# Minibinder mutations against the molybdopterin synthase sulfur carrier subunit

The target was the molybdopterin synthase sulfur carrier subunit.

Target sequence: MPDQPAGIEVTVRYFAAARAAAGIECETVGLRPDATVAELVDTLAGRSTRLATVLGRCSYLRDGIAVRNDATALSTGDTVDVLPPFAGG

Starting binder: QESREAMIQRLRRALREQGLGEFFGSYLPRFSISNLERMARIFETSKSKAELIDKFYDVYEEVLAQ

Predicted structure:
Amino acid sequence: MPDQPAGIEVTVRYFAAARAAAGIECETVGLRPDATVAELVDTLAGRSTRLATVLGRCSYLRDGIAVRNDATALSTGDTVDVLPPFAGG
Amino acid sequence: QESREAMIQRLRRALREQGLGEFFGSYLPRFSISNLERMARIFETSKSKAELIDKFYDVYEEVLAQ
């Protein structure tokens, strides 16, 4: 349906290895209403195998708060920070 | 003159206030005084949370590299 209401728009910020894999520092992503963090991550993972691999190891913040349950719903204006594990270790 | 342990605790509190304590805070006991001071300066000088996180990754990856 070409004139669906606009869904939600969230800002994704990539850091470290996730930024390298994504090729950009941040972006705005459109999603269906009530999309979850899991759904956002699936959308991002579909862009490339390199990004998908990194995302599987990342932690996420939503509006600065650690995401413990990726079924958490998102809202327009949310910022999701993509935090890969540290190299080495 | 602030002790190393006091600086670690102050930095953990500051990280927690930014929502970053669980991700970044556990590694601070492995940092030298000099690197703890770098962390403190990042909190004092950064203009945004994105900038904080970027600069923290620079320090952490340097400290944790062999």

All structures and binding outcomes here were predicted by computation, and none was measured.

## Step 1: Tyr60Phe

This mutation removed the hydroxyl from Tyr60, which lay on binder helix 4 against target Phe86. The variant was expected to bind about as well as the starting design, which remained the incumbent. Phe60 still met Phe86, suggesting that the hydroxyl added little. Elsewhere, binder Ala50 lost contact with target Arg13.

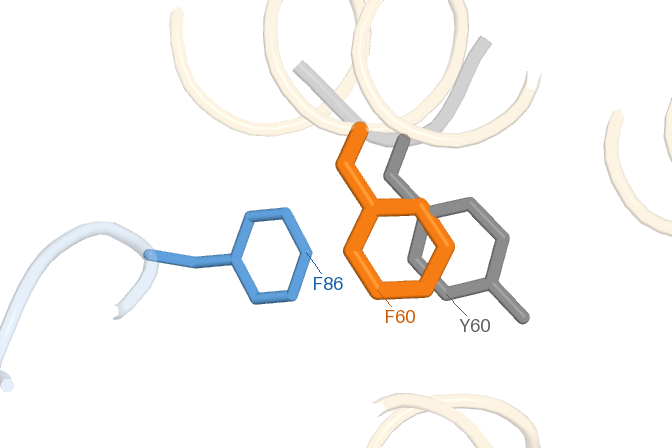
Tyr60Phe beside target Phe86, with the old side chain gray, the new one orange and the target blue. Each close-up shows one of several predicted models, with close polar atoms joined by dashes; only those that persist from model to model count as bonds in the text.

## Step 2: Tyr57Leu

Leucine replaced Tyr57 of helix 4, which nestled among target Phe15, Ala16, Leu83, Pro84 and Phe86 and hydrogen-bonded to the Pro84 backbone. A far weaker binder was expected, and the mutation was dropped. No reliable complex emerged, probably because leucine supplied neither the broad ring nor the hydroxyl.

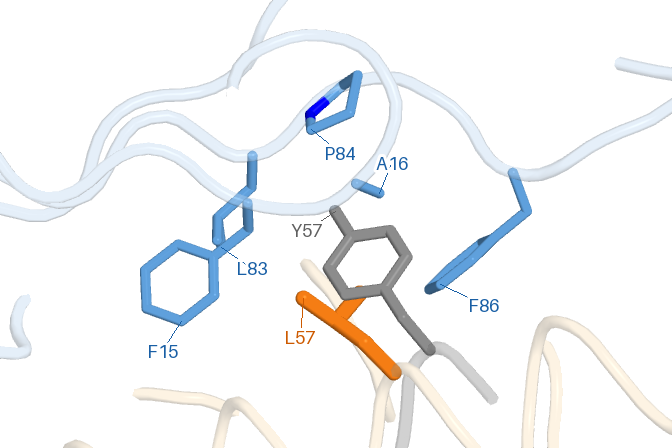
Tyr57Leu among target Phe15, Ala16, Leu83, Pro84 and Phe86.

## Step 3: Leu20Phe/Phe23Met/Tyr27Phe/Tyr57Glu

Tyr57 changed along with three helix 2 residues: Leu20 grazed target Leu61, Phe23 rested on target Ser59, Leu83 and Phe86, and Tyr27 also met Phe86. Expected to be a far weaker binder, the variant was discarded. It could not be placed with confidence. A charge in Tyr57's nonpolar site was a plausible cause, though not an isolated one.

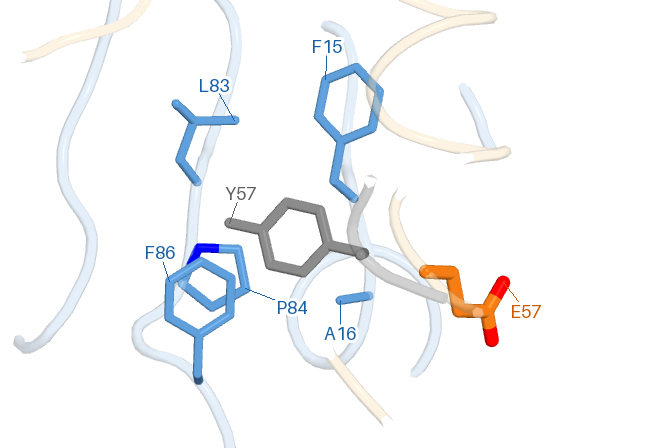
Tyr57Glu, laid onto the earlier pose, with target Phe15, Ala16, Leu83, Pro84 and Phe86.

## Step 4: Phe23His

Histidine replaced the binder's Phe23 ring against target Ser59, Leu83 and Phe86. This design was expected to be a stronger binder and became the incumbent. His23 kept the Leu83 and Phe86 packing and hydrogen-bonded to target Ser59 and the Pro84 backbone. Its ring nitrogens likely satisfied polar groups that phenylalanine could only cover.

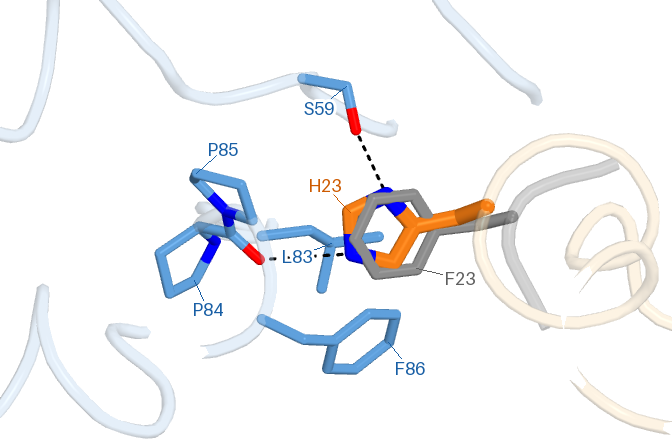
Phe23His with target Ser59 and Leu83 through Phe86.

## Step 5: Arg12Leu/Gln18Leu/Glu22Asp/Tyr27Leu

On helix 1, Arg12 had no lasting target contact and Gln18 brushed target Gly64. On helix 2, Glu22 formed a salt bridge with target Arg68 and Tyr27 leaned on target Phe86. The combination was expected to be a stronger binder, and all four mutations were kept. Asp22 and Leu27 retained those partners, Leu18 skimmed target Leu61 and Gly64, and Leu12 stayed unengaged. Such similar contacts did not explain the gain.

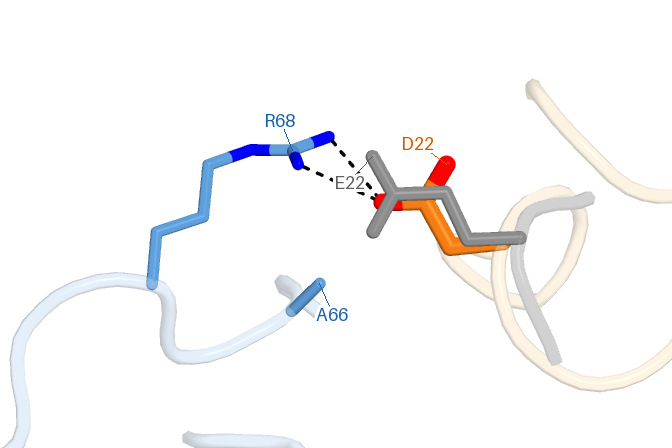
Glu22Asp with target Ala66 and Arg68.

## Step 6: His23Tyr/Lys49Ser/Ala50Glu/Glu61Asp

The hydrogen-bonding His23 changed with three helix 4 residues. Lys49 grazed target Leu61 and Gly64, Ala50 sat on target Phe15, and Glu61 brushed target Ala16 and Ala87. The incumbent stayed, as a far weaker binder was expected.

Tyr23 hydrogen-bonded to the target backbone at Leu83 and Pro84 but not to Ser59, while Ser49 bonded to target Arg13 and Asp61 to the target's Ala87 backbone. Glu50 paired with target Arg19 but lay near target Glu25. That repulsion may have helped outweigh the new bonds, although no mutation could be singled out.

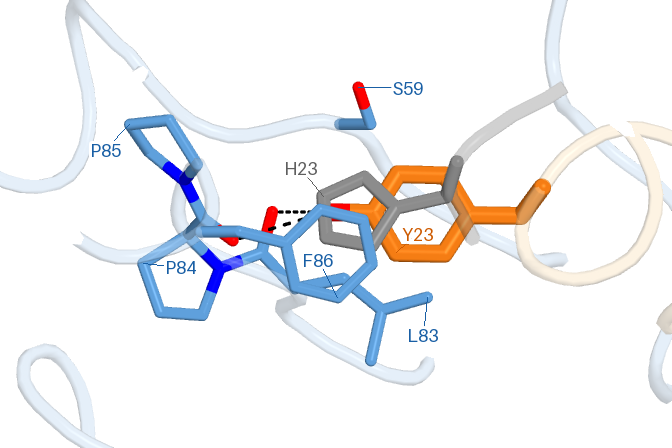
His23Tyr with target Ser59 and Leu83 through Phe86.

## Step 7: Gln1Pro/His23Ile/Phe31Met/Leu64Phe

Binder loop residues Gln1 and Phe31 had no steady target partners. His23 bonded to target Ser59 and Pro84, while Leu64 of helix 4 touched target Phe86 and shared a backbone hydrogen bond with target Gly89. The result was expected to be a weaker binder and was dropped. Ile23 packed without hydrogen bonds and Phe64 lost steady contact, so either loss could have mattered.

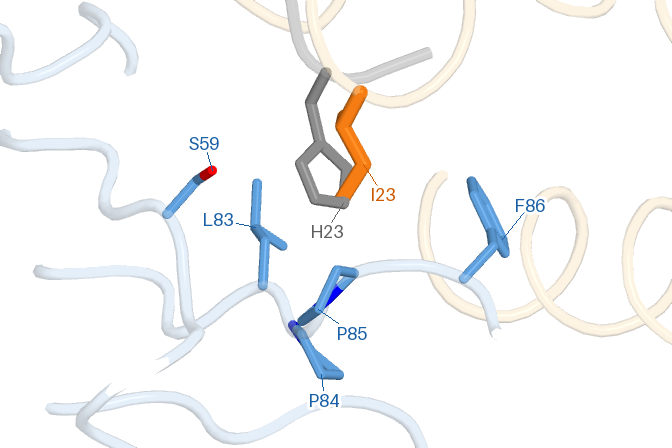
His23Ile with target Ser59 and Leu83 through Phe86.

## Step 8: Asp54Ile/Tyr57Phe/Tyr60Ile/Leu64Ser

Along helix 4, Asp54 touched target Phe15 and formed a salt bridge with target Arg19, while Tyr57, Tyr60 and Leu64 all met target Phe86. A far weaker binder was expected, and the set was rejected. No dependable pose was found, perhaps because a charge pair, a hydroxyl and nonpolar bulk were removed together.

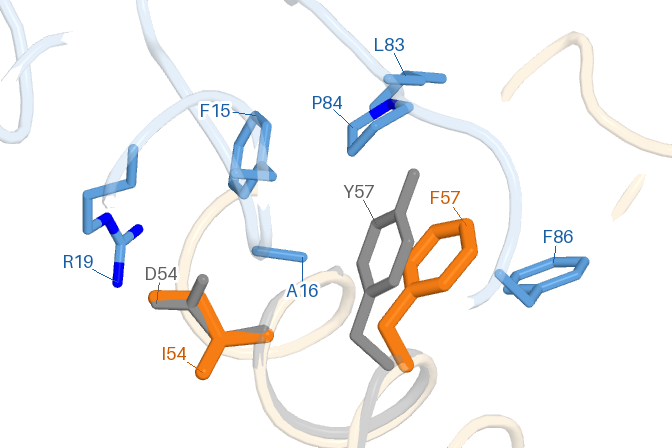
Tyr57Phe and Asp54Ile, laid onto the earlier pose, with target residues including Phe15, Arg19, Pro84 and Phe86.

## Step 9: Gly19Ile

Isoleucine replaced Gly19, a binder loop residue lightly touching target Leu61, Gly64 and Ala66. The variant was expected to be a far weaker binder and was abandoned. Its placement was uncertain. A branched side chain may have crowded the target or strained a turn that needed glycine's flexibility.

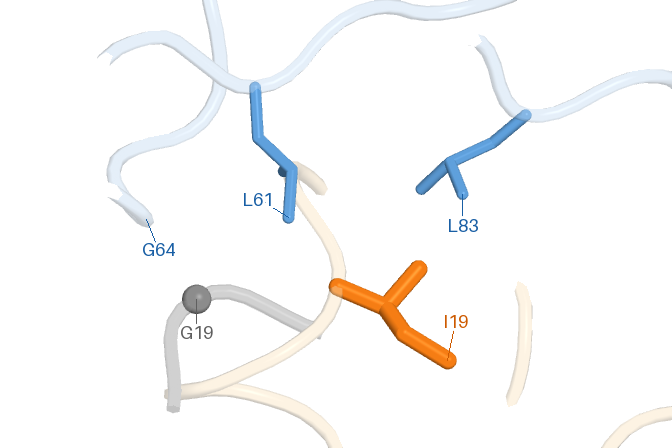
Gly19Ile, laid onto the earlier pose, with target Leu61, Gly64 and Leu83.

## Step 10: Leu27Val

This step shortened Leu27, which rested on target Phe86 from helix 2. A weaker binder was expected, so leucine stayed. Val27 only grazed Phe86, suggesting that the position needed more reach.

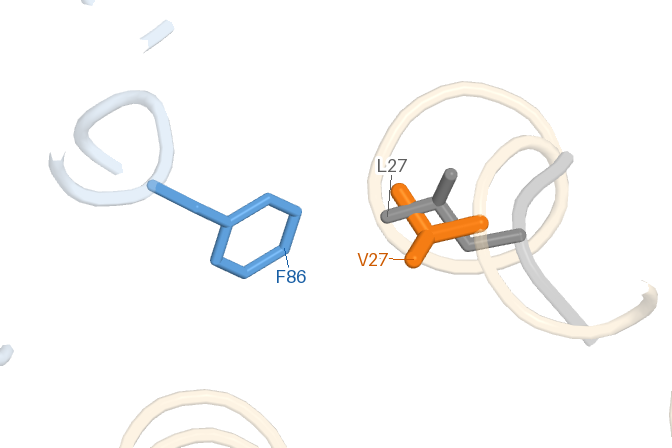
Leu27Val beside target Phe86.

## Step 11: His23Phe

The original phenylalanine replaced binder His23, the hydrogen-bond partner of target Ser59 and Pro84. The reversion was expected to be a weaker binder and was not kept. Phe23 packed against target Ser59, Leu83 and Phe86 without bonding, supporting the inference from step 4.

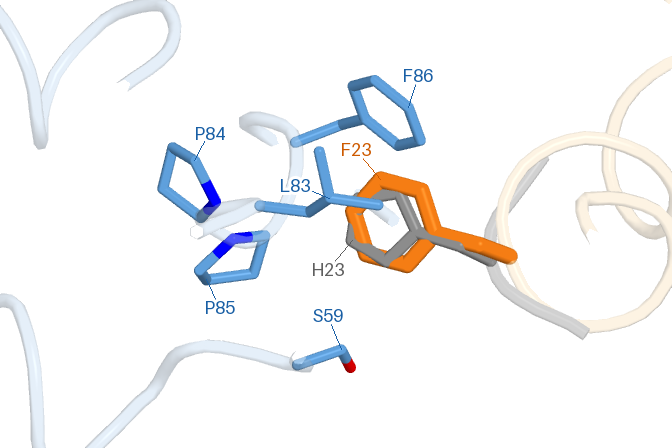
His23Phe with target Ser59 and Leu83 through Phe86.

## Step 12: Ala50Leu

This mutation enlarged Ala50, which faced target Phe15 from helix 4. Alanine was retained because the variant was expected to be a weaker binder. Leu50 met Phe15 but gained no partner, so its bulk may have been awkward to accommodate.

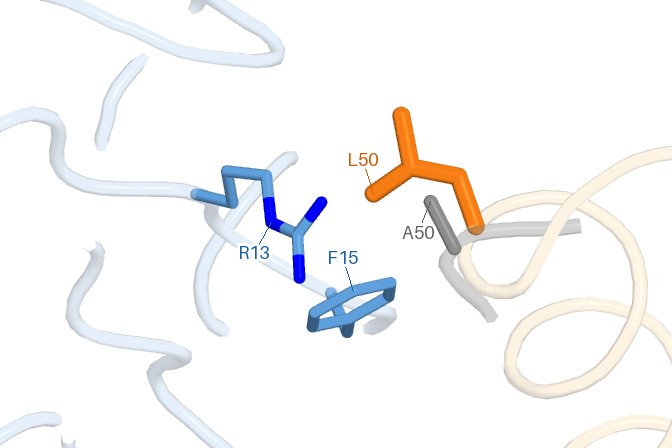
Ala50Leu with target Arg13 and Phe15.

## Step 13: Arg30Lys/Leu64Phe

Arg30 of helix 2 made no persistent target contact, whereas binder Leu64 engaged target Phe86 and Gly89. The double mutant was expected to be a weaker binder and was dropped. Phe64 lost both contacts and merely brushed target Ala87 and Gly88. As in step 7, the ring may have fitted poorly, but it was never tested alone.

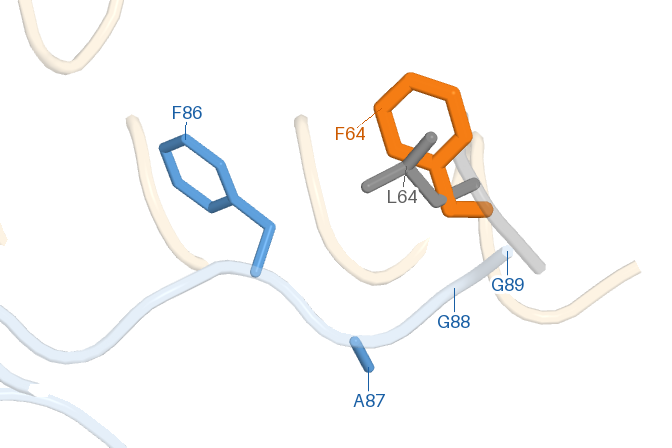
Leu64Phe with target Phe86 through Gly89.

## Step 14: Ile8Val/Lys49Ser

Ile8 of helix 1 had no steady target partner, and binder Lys49 only skimmed target Leu61 and Gly64. Expected to be a stronger binder, this variant became the incumbent. Ser49 hydrogen-bonded to target Arg13, and binder Leu20 settled against target Leu61. A small neutral acceptor plausibly suited the arginine better than lysine did, though Val8 may also have contributed. Ser49 had appeared in step 6 too, where other mutations could have masked a benefit.

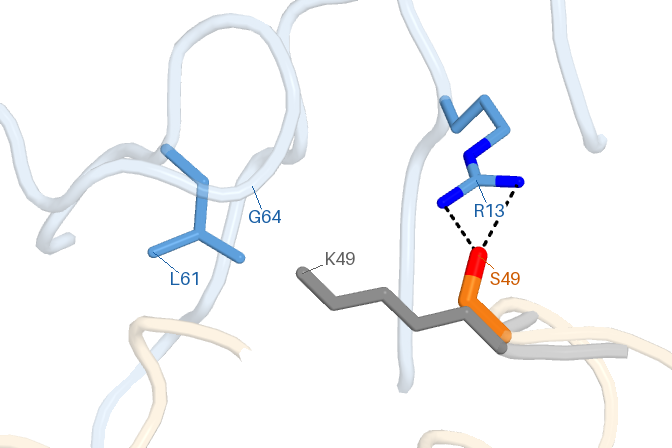
Lys49Ser with target Arg13, Leu61 and Gly64.

## Step 15: Tyr57Phe

This mutation removed the hydroxyl linking binder Tyr57 to the target's Pro84 backbone. A weaker binder was expected, and tyrosine stayed. Phe57 preserved all the packing, pointing to the lost hydrogen bond as the likely cost.

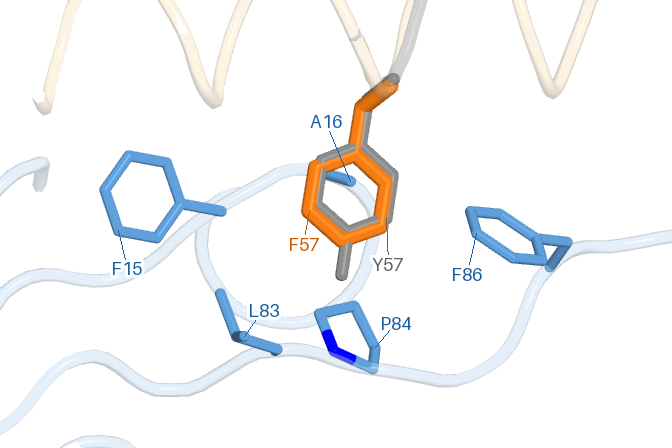
Tyr57Phe among target Phe15, Ala16, Leu83, Pro84 and Phe86.

## Step 16: His23Arg

Arginine replaced binder His23, which bonded to target Ser59 and Pro84 and lay against Leu83 and Phe86. The design was expected to be a stronger binder and took over as incumbent. Arg23 gave up Ser59 but hydrogen-bonded to the target backbone at Leu83 and Pro84 and packed along Leu83 through Phe86. Its long chain and multiple donors probably suited this stretch of nonpolar side chains and backbone carbonyls.

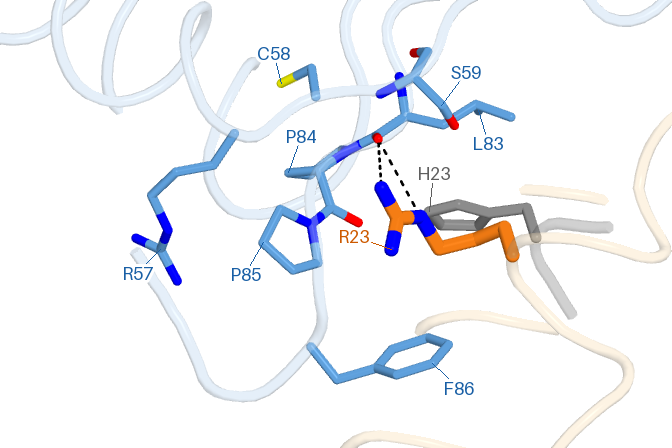
His23Arg with target Arg57 through Ser59 and Leu83 through Phe86.

## Step 17: Tyr57Phe

With Arg23 in place, binder Tyr57 again lost the hydroxyl that bonded to target Pro84. This time a far weaker binder was expected, and the incumbent stood. No reliable complex was obtained. The hydrogen bond again seemed important, but the contacts did not explain the larger penalty than in step 15.

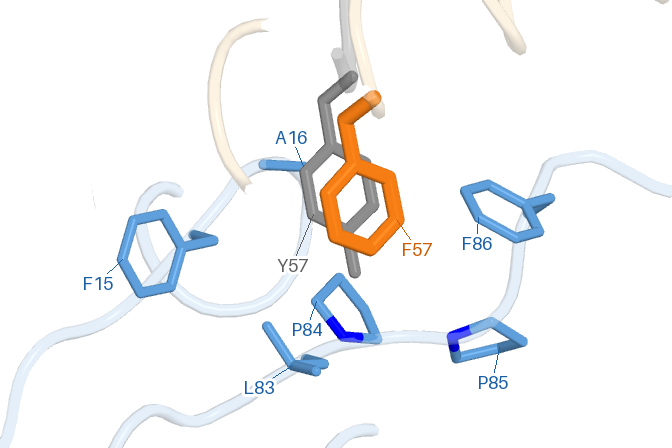
Tyr57Phe with target Phe15, Ala16 and Leu83 through Phe86.

## Ile8Val/Arg12Leu/Gln18Leu/Glu22Asp/Phe23Arg/Tyr27Leu/Lys49Ser

The step 16 design was the best overall. It had a confidently modelled interface and was expected to be a far stronger binder than the start.

Final binder: QESREAMVQRLLRALRELGLGDRFGSLLPRFSISNLERMARIFETSKSSAELIDKFYDVYEEVLAQ

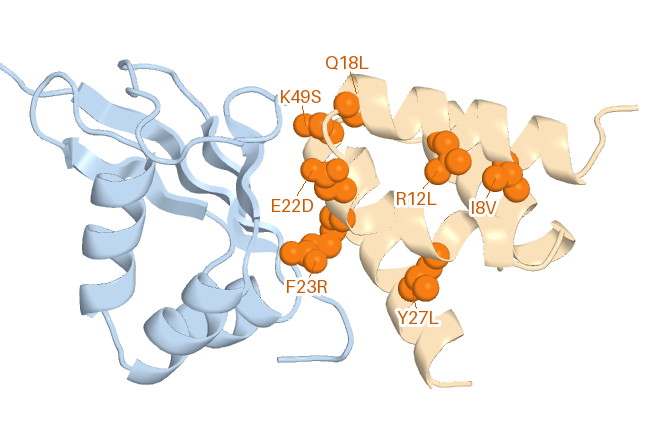
The final complex, with the target pale blue, the binder pale orange and side chains that differ from the start as orange spheres.

The predictions favored a binder that combined packing with hydrogen bonds to the target backbone around Leu83 and Pro84. Binder position 57 needed tyrosine's ring and hydroxyl, and position 23 did best with arginine, followed by histidine and then phenylalanine. Binder Phe24, Leu27, Tyr60 and Leu64 surrounded target Phe86 with nonpolar surface, and phenylalanine served about equally at 60. Binder Ala50, Ile53 and Asp54 covered target Phe15.

The favored design also paired binder Asp22 with target Arg68, Asp54 with target Arg19, Ser49 with target Arg13, and Glu61 with the target's Ala87 backbone, although none of these pairings was tested alone. The predictions argued against replacing binder Tyr57, putting bulky side chains at Gly19 or Ala50, shortening Leu27 and, less certainly, placing phenylalanine at 64.